Shaping a minibinder against 3-hydroxyanthranilate 3,4-dioxygenase

A leucine on one of the target's helices stands out at this site, because both a helix and a strand of the binder reach toward it. The target is bacterial 3-hydroxyanthranilate 3,4-dioxygenase, and the binder is a minibinder of 72 residues. Every structure and outcome here is a prediction, with no measured affinity behind it.

Target sequence: MSSLKAFSLKQWIDEHRHLLKPPVGNQVVWEDTDTIVMIVGGPNKRKDFHINETEEFFHQLEGDIVLRIKEGDEYRDIDIREGDVMLLPPGIPHSPQRGAGTVGMVVERKRSAAMEDQFVVFCEECDHQVFHSQFHLVDIVRQLKPLMENFWADEAKRTCSNCGAVVQPAVKSD

Starting binder: ESMMAKVARDPRLMRAFLNDLFGGSPVVDDIVRATVLDFKPLPKNIDAGRVKLRLEFKDGSILTVETNYNFN

Structure prediction before any mutation:
Amino acid sequence: MSSLKAFSLKQWIDEHRHLLKPPVGNQVVWEDTDTIVMIVGGPNKRKDFHINETEEFFHQLEGDIVLRIKEGDEYRDIDIREGDVMLLPPGIPHSPQRGAGTVGMVVERKRSAAMEDQFVVFCEECDHQVFHSQFHLVDIVRQLKPLMENFWADEAKRTCSNCGAVVQPAVKSD
Amino acid sequence: ESMMAKVARDPRLMRAFLNDLFGGSPVVDDIVRATVLDFKPLPKNIDAGRVKLRLEFKDGSILTVETNYNFN
Repeated sequence: MSSLKAFSLKQWIDEHRHLLKPPVGNQVVWEDTDTIVMIVGGPNKRKDFHINETEEFFHQLEGDIVLRIKEGDEYRDIDIREGDVMLLPPGIPHSPQRGAGTVGMVVERKRSAAMEDQFVVFCEECDHQVFHSQFHLVDIVRQLKPLMENFWADEAKRTCSNCGAVVQPAVKSD
Repeated sequence: ESMMAKVARDPRLMRAFLNDLFGGSPVVDDIVRATVLDFKPLPKNIDAGRVKLRLEFKDGSILTVETNYNFN
């Protein structure tokens, strides 16, 4: 639990930089809180989309990212430049594209018991959902990780059943 | 009868299916209940298609997954 004391986020980031890149990638600032403040590094380029029933607040602290969102059948890329903020409404499928050396802050809310999160992979040719998962909160992350890793490793699972196109894994940059 | 229908009612076939789905991860040992909610075979292949699963884990967490299957 945090103390009732302000501290330098800049210094905190400097002390945790080794965790703001692969394999870890991100850190929560305070554990077990209703407001979740997460510091997120890179590189991390993703093709899966997240659907959150709560808002997500983005603030880029170092470097720029692109937040890809899906509105209906269309994709839109939102640049979030260093110093920019953005509040993402609930329910919008989104996929952050984070380059090496970037540092962002994402603020989320603790989910209520009735809320579920989703991850979706869309066919890049016909928009069919090639993968969909739905679960309550991040305590399922341990179970979801090997499922998603195997999905990306297995071409048959990545093959769209509607049109036959294969979703290729994101190319690791950097 | 399709293989997915057999998986839906046979715990040993379901465990084999889950091991494949999770890439052999030991996380499968934490699944206490697996239910096929729905499956849709491809028109020309009774043993490939899409399946929707509900997975209940020892810690009470629930994961619903919709993904492809192929038994050929």

That leucine is the target's L147, and it meets the binder's L21 and F22, from helix 2, and V65, from strand 3. The same binder strand pairs with a target strand through backbone hydrogen bonds to H132 and Q134. At the edges, the binder's D20 and D30 form salt bridges with the target's K157 and R142. Each mutant is made from the best design so far, called the parent sequence, and compared with it. Mutations always refer to the binder.

With D20N, L21P and S25Y together, predicted binding is weaker. In helix 2, D20 loses its salt bridge to the target's K157, L21 loses its packing against L147 and K157, and both give up backbone hydrogen bonds to N150. The loop tyrosine rests on the target's P146, as the serine does. Removing a charge and putting proline in a helix are both plausible costs, but this mutant cannot separate them.

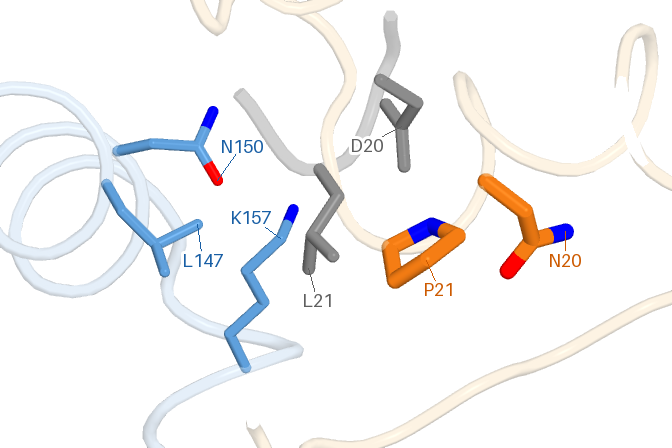
L21P and D20N beside the target's L147, N150 and K157, with old side chains in gray, new ones in orange and target residues in blue. The close-ups each come from a single predicted structure, whose polar contacts are dashed; some don't hold up in repeat predictions, and the text doesn't count them.

D59K is favored by the calculation. The aspartate, in a binder loop, only grazes the target's D139 and Q143, and the lysine makes no lasting contact at all. Direct contacts therefore do not explain the gain, although replacing a negative charge near D139 with a positive one may ease repulsion. D59K joins the parent sequence.

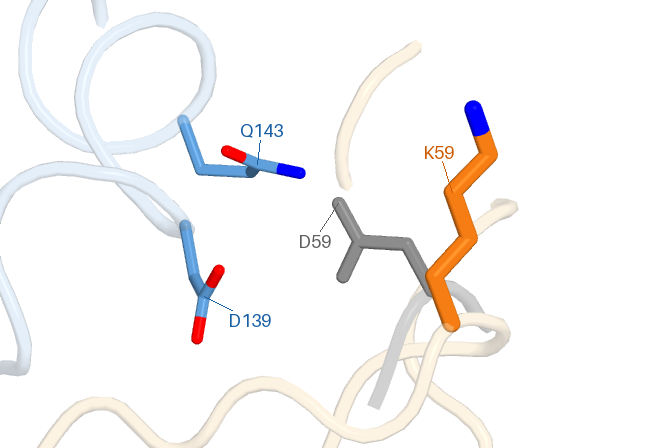
D59K with the target's D139 and Q143.

E66D leaves predicted binding about the same. This strand 3 position pairs with the target's H132 through its backbone, which a shorter acid can do equally well. Elsewhere, the binder's N68 gains a hydrogen bond to the backbone of the target's A156, while R50 loses one to V130. The parent sequence keeps its glutamate.

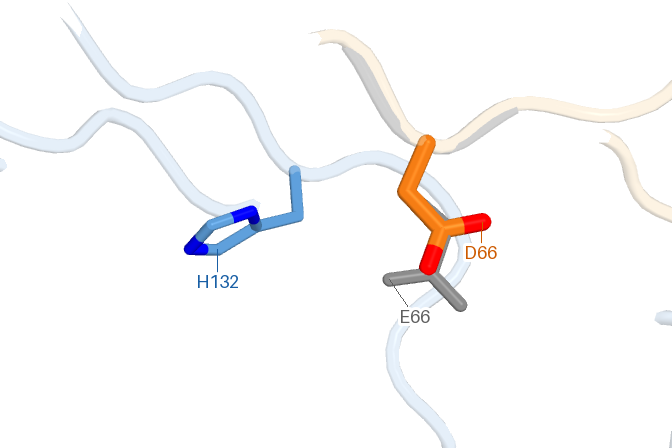
E66D next to the target's H132.

F22M is predicted to be harmful. From helix 2, the phenylalanine lies against the target's L147, whereas methionine only brushes Q143, P146, L147 and N150. Both side chains are hydrophobic, so the inference is that shape matters too, with a broad, rigid ring covering this patch better than a flexible chain. F22 stays.

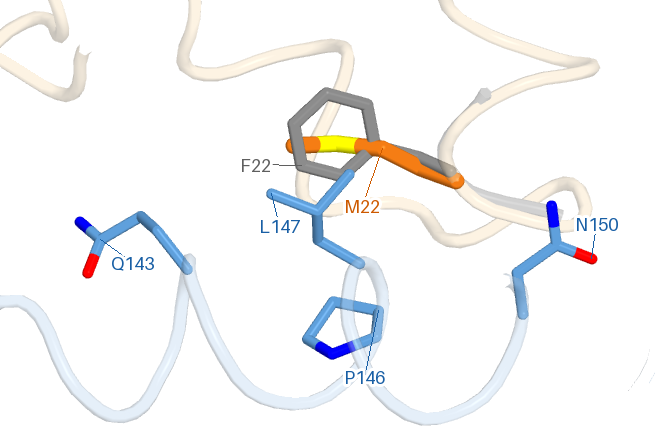
F22M among the target's Q143, P146, L147 and N150.

Combining R50V, L63Y and T64V makes the binder less likely to bind, by the model. In strand 2, valine cannot replace the arginine's hydrogen bonds to the target backbone at Q129 and V130. In strand 3, V64 keeps the pairing with Q134, and Y63 reaches beyond F135 to Q143, L144 and L147, even bonding to the L144 backbone. Meanwhile the binder's L21 slips off K157 and its V27 off P146. The bulkier tyrosine may shift the fit, but no single mutation can be blamed, and none is kept.

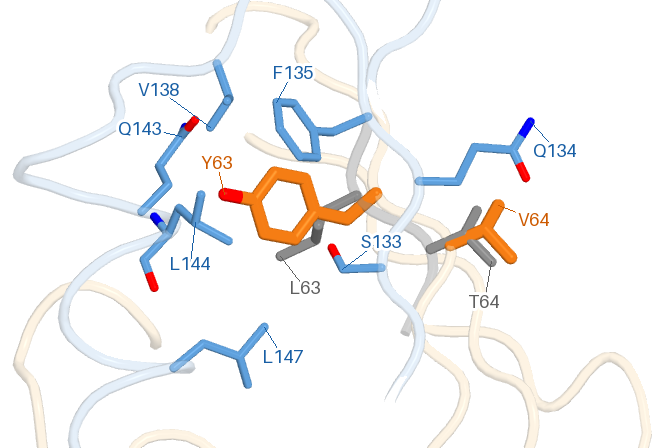
L63Y and T64V with the target's S133, Q134, F135, V138, Q143, L144 and L147.

The calculation is indifferent to the set L42A, S61D and L63F. Alanine gives up a faint touch between strand 1 and the target's S161, while in strand 3, D61 settles against V138 and F63 spreads over S133, F135, Q143, L144 and L147. As in the tyrosine mutant, the binder's L21 and V27 lose their hold on K157 and P146. A ring at 63 may simply trade contacts in one place for contacts in another. The parent sequence is unchanged.

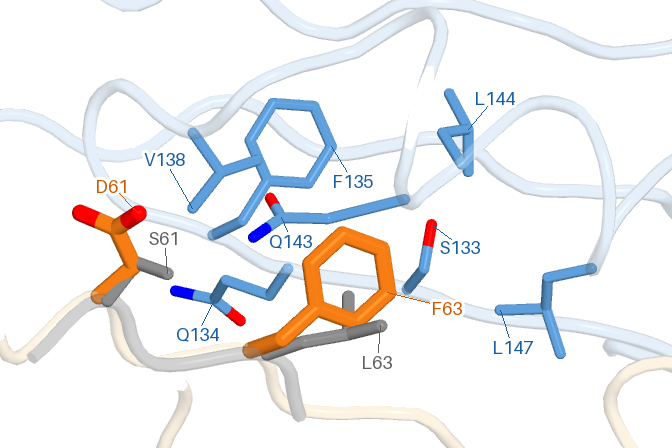
L63F and S61D with the target's S133, Q134, F135, V138, Q143, L144 and L147.

V27D is predicted to be harmless. The valine, in helix 3, leans on the target's R142 and P146, and the aspartate only skims them and Q143. An acid near R142 might offset the lost packing, though no salt bridge appears. With nothing gained, V27 remains.

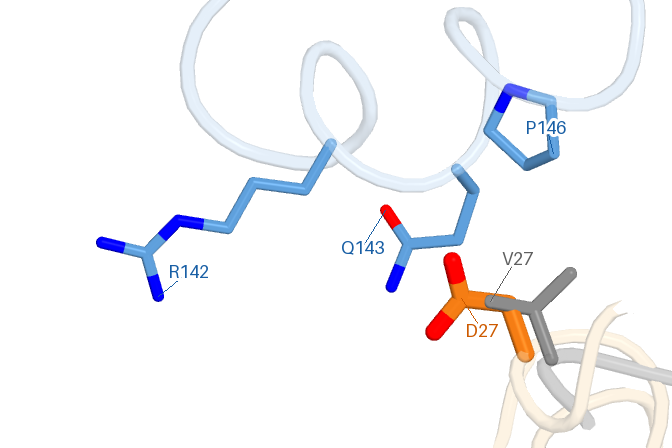
V27D near the target's R142, Q143 and P146.

After R50T, predicted binding is essentially unchanged. The short threonine loses the arginine's hydrogen bonds to the target backbone at Q129 and V130 and merely grazes S161, and the binder's V65 also comes away from F131. The arginine's contacts seem to bring little net benefit, perhaps because holding a long, charged side chain in place has its own cost. The mutation is not carried forward.

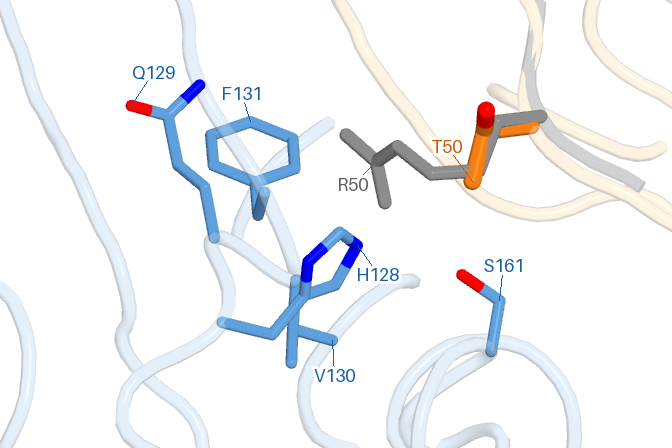
R50T with the target's H128, Q129, V130, F131 and S161.

For D20N, F22P and I62L together, predicted binding is far weaker. The model cannot place this mutant on the target with confidence, so there are no new contacts to read. In the parent sequence, D20 holds the target's N150 and K157, F22 covers L147, and I62 in strand 3 is only marginally involved. Losing the salt bridge and the ring while adding a proline could well undo helix 2's contribution, though the shares are unknown. All three are dropped.

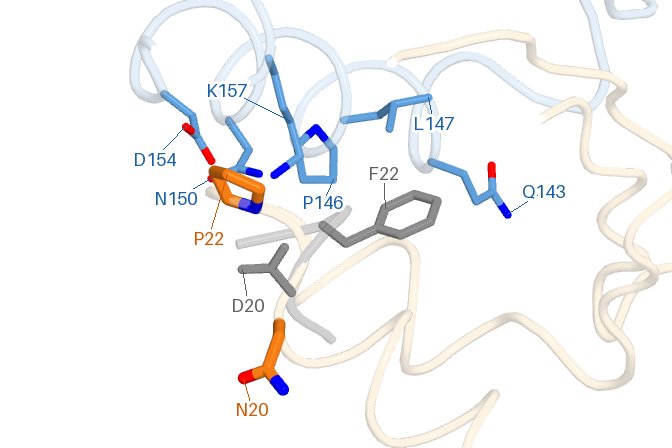
F22P and D20N, laid onto the parent sequence's pose, with the target's Q143, P146, L147, N150, D154 and K157.

R50Q makes the binder more likely to bind, by the model. Glutamine gives up the arginine's contacts with the target's V130, but keeps the hydrogen bond to the Q129 backbone and adds one to H128. The binder's N68 also gains contacts with A156 and K157, as L21 leaves K157. A neutral amide appears to suit this edge, since it reaches partners that threonine cannot and carries no charge. R50Q enters the parent sequence.

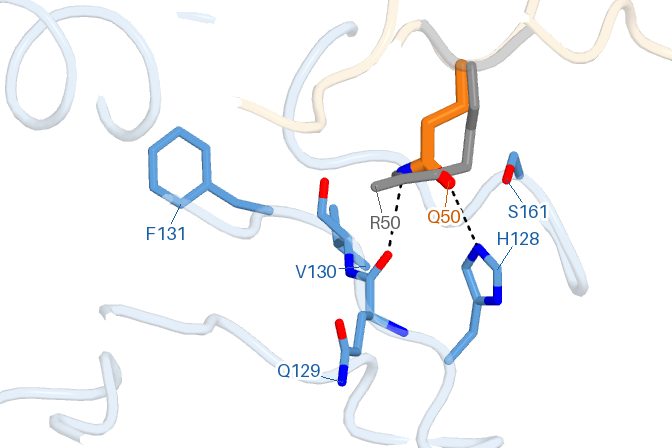
R50Q with the target's H128, Q129, V130, F131 and S161.

The combination of F57W, V65I and E66D is disfavored by the calculation. Tryptophan in strand 2 adds the target's I140 to the existing contact with Q143, I65 sits against F131 and L147 as valine does, and D66 keeps its backbone pairing with H132 but loses the packing there. Farther off, new contacts form with S161, F131 and K157, while the binder's D30 loses its salt bridge to R142 and N68 its bond to A156. Those losses may matter, but the contacts give no clear cause. The parent sequence stands.

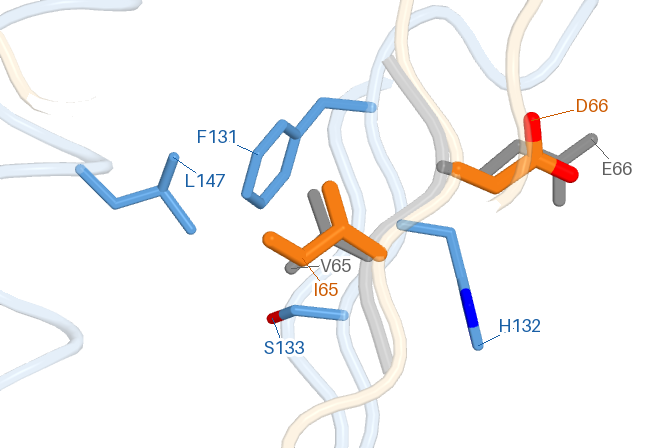
V65I and E66D with the target's F131, H132, S133 and L147.

When N19A, F57W and Y69Q are made together, predicted binding is stronger. The tryptophan again spans the target's I140 and Q143, and the binder's S61 now also rests against I140, although N68 loses its bond to A156. Position 19 in helix 2 stays clear of the target, and Q69 in strand 3 only just reaches K157. The larger ring is a tempting explanation, but it also appears in the preceding mutant, and alanine could help by steadying its helix. All three pass into the parent sequence, with the credit undivided.

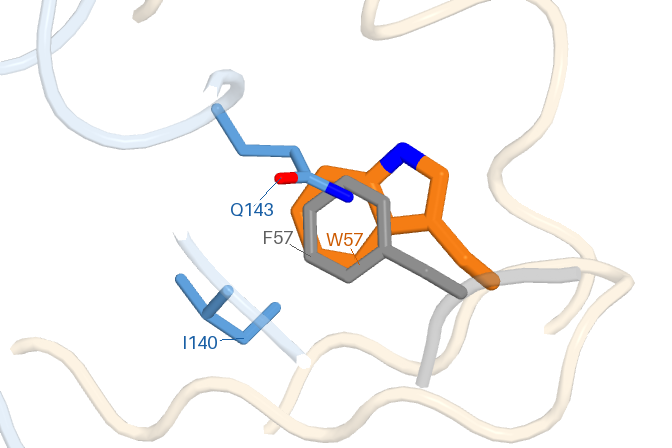
F57W against the target's I140 and Q143.

On its own, V65I makes no real difference to predicted binding. Either side chain reaches from strand 3 to the target's F131 and L147, though here the binder's V27 loses touch with P146. The spot seems to have room for an extra carbon without rewarding it, and V65 is retained.

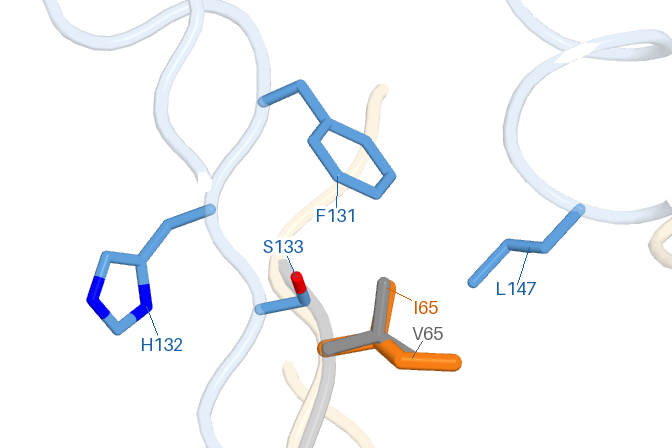
V65I with the target's F131, H132, S133 and L147.

L21M, F22K and I62A are jointly predicted to be harmful. Methionine preserves the leucine's contacts with the target's L147 and N150, and position 62 remains peripheral. Lysine, however, leaves L147 and only skirts P146 and N150. The binder's S61 and L63 pick up contacts, while S25 and V27 come off P146 and W57 off I140. Given the F22M result, the missing ring is the likeliest cause, though it is not isolated here. The set is discarded.

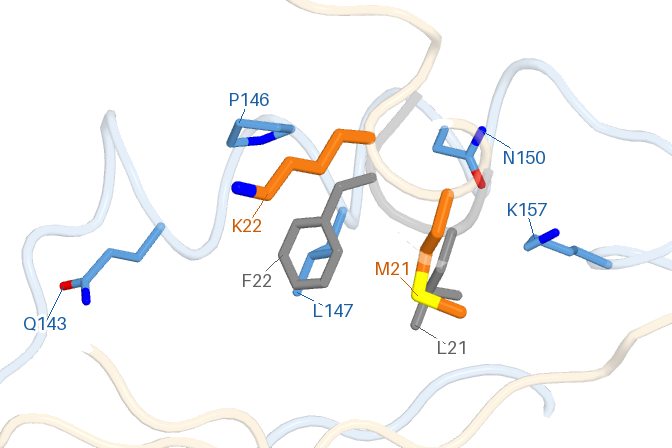
L21M and F22K with the target's Q143, P146, L147, N150 and K157.

L21I is neither favored nor disfavored by the calculation. Isoleucine keeps the backbone hydrogen bond from helix 2 to the target's N150, and its side chain rests against K157 instead of L147. The binder's V27 also gains contact with R142. One nonpolar contact apparently substitutes for another, and the parent sequence keeps L21.

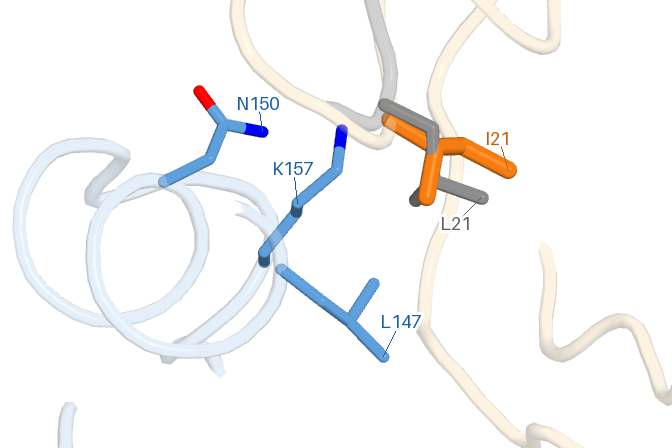
L21I with the target's L147, N150 and K157.

With V27P, the binder is less likely to bind, by the model. The valine's packing against the target's Q143 and P146 gives way to a faint touch on R142, and the binder's S61 loses its contacts with D139 and I140. Since aspartate sheds packing here without penalty, the likelier problem is proline's constrained backbone altering helix 3 and how the binder sits. V27 stays.

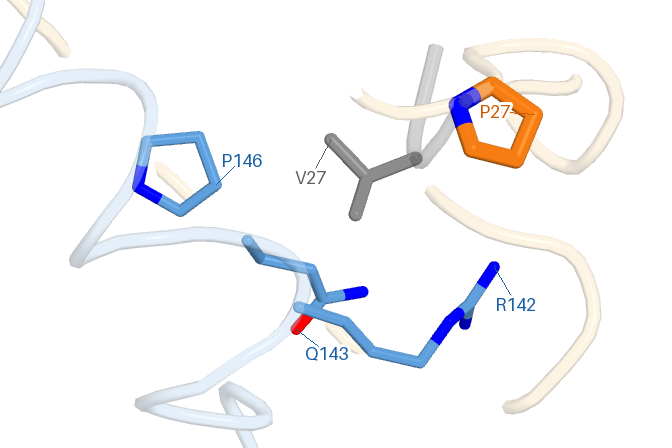
V27P near the target's R142, Q143 and P146.

F22R weakens predicted binding. The arginine does lie against the target's L147 and adds P146, and the binder's L63 gains L144. Yet S25 and V27 both lose P146, and V27 loses Q143 as well. Reaching L147 is apparently not enough: a flexible, charged side chain probably suits this nonpolar patch poorly and may displace its neighbors. The mutation is not kept.

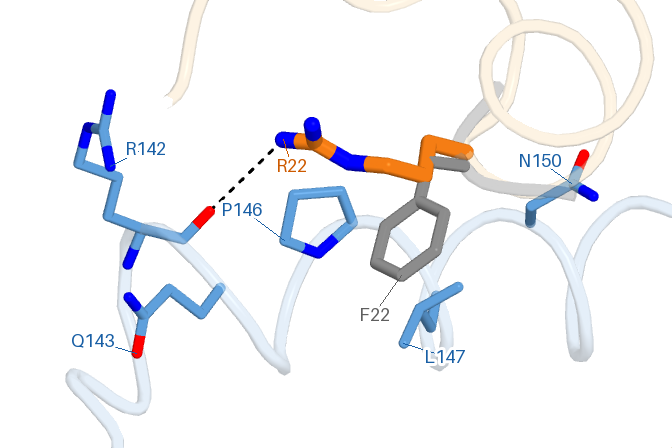
F22R with the target's R142, Q143, P146, L147 and N150.

The best design overall carries N19A, R50Q, F57W, D59K and Y69Q. Its predicted binding is far stronger than that of the starting binder, and its interface is modelled with confidence.

Final binder: ESMMAKVARDPRLMRAFLADLFGGSPVVDDIVRATVLDFKPLPKNIDAGQVKLRLEWKKGSILTVETNQNFN

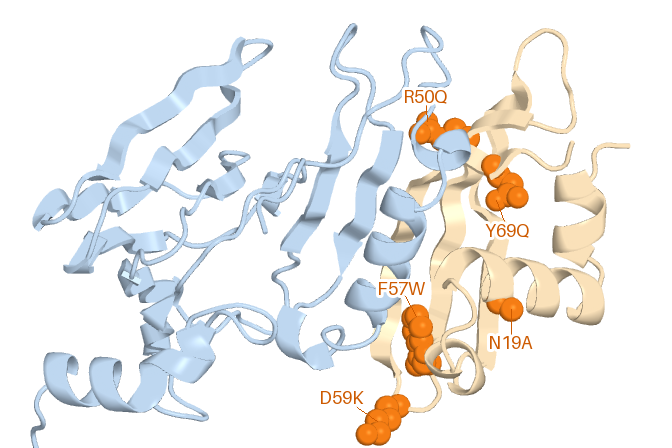
The whole final complex, with the target in pale blue, the binder in pale orange and the side chains that differ from the start as orange spheres.

For this target, the predictions favor a nonpolar cover over L147, with phenylalanine at binder position 22 and medium-sized hydrophobic side chains at 21 and 65. Beside it, binder positions 64 and 66 pair with the target's Q134 and H132 through the backbone, and L63 lies against F135 and I140. Tryptophan at 57 fits over I140 and Q143, though its benefit is never isolated. Around the rim, the calculation prefers glutamine at 50, facing H128 and Q129, and lysine over aspartate at 59, near D139. The best design also keeps the acids at 20 and 30 opposite the target's K157 and R142, although neither is tested alone.

The predictions argue against replacing the ring at 22 with a flexible or charged side chain, and against proline in the helices that face the target, which appears only in disfavored mutants. Extra bulk at 63 or 65 brings no computed gain in the mutants tried, even where it touches more of the target.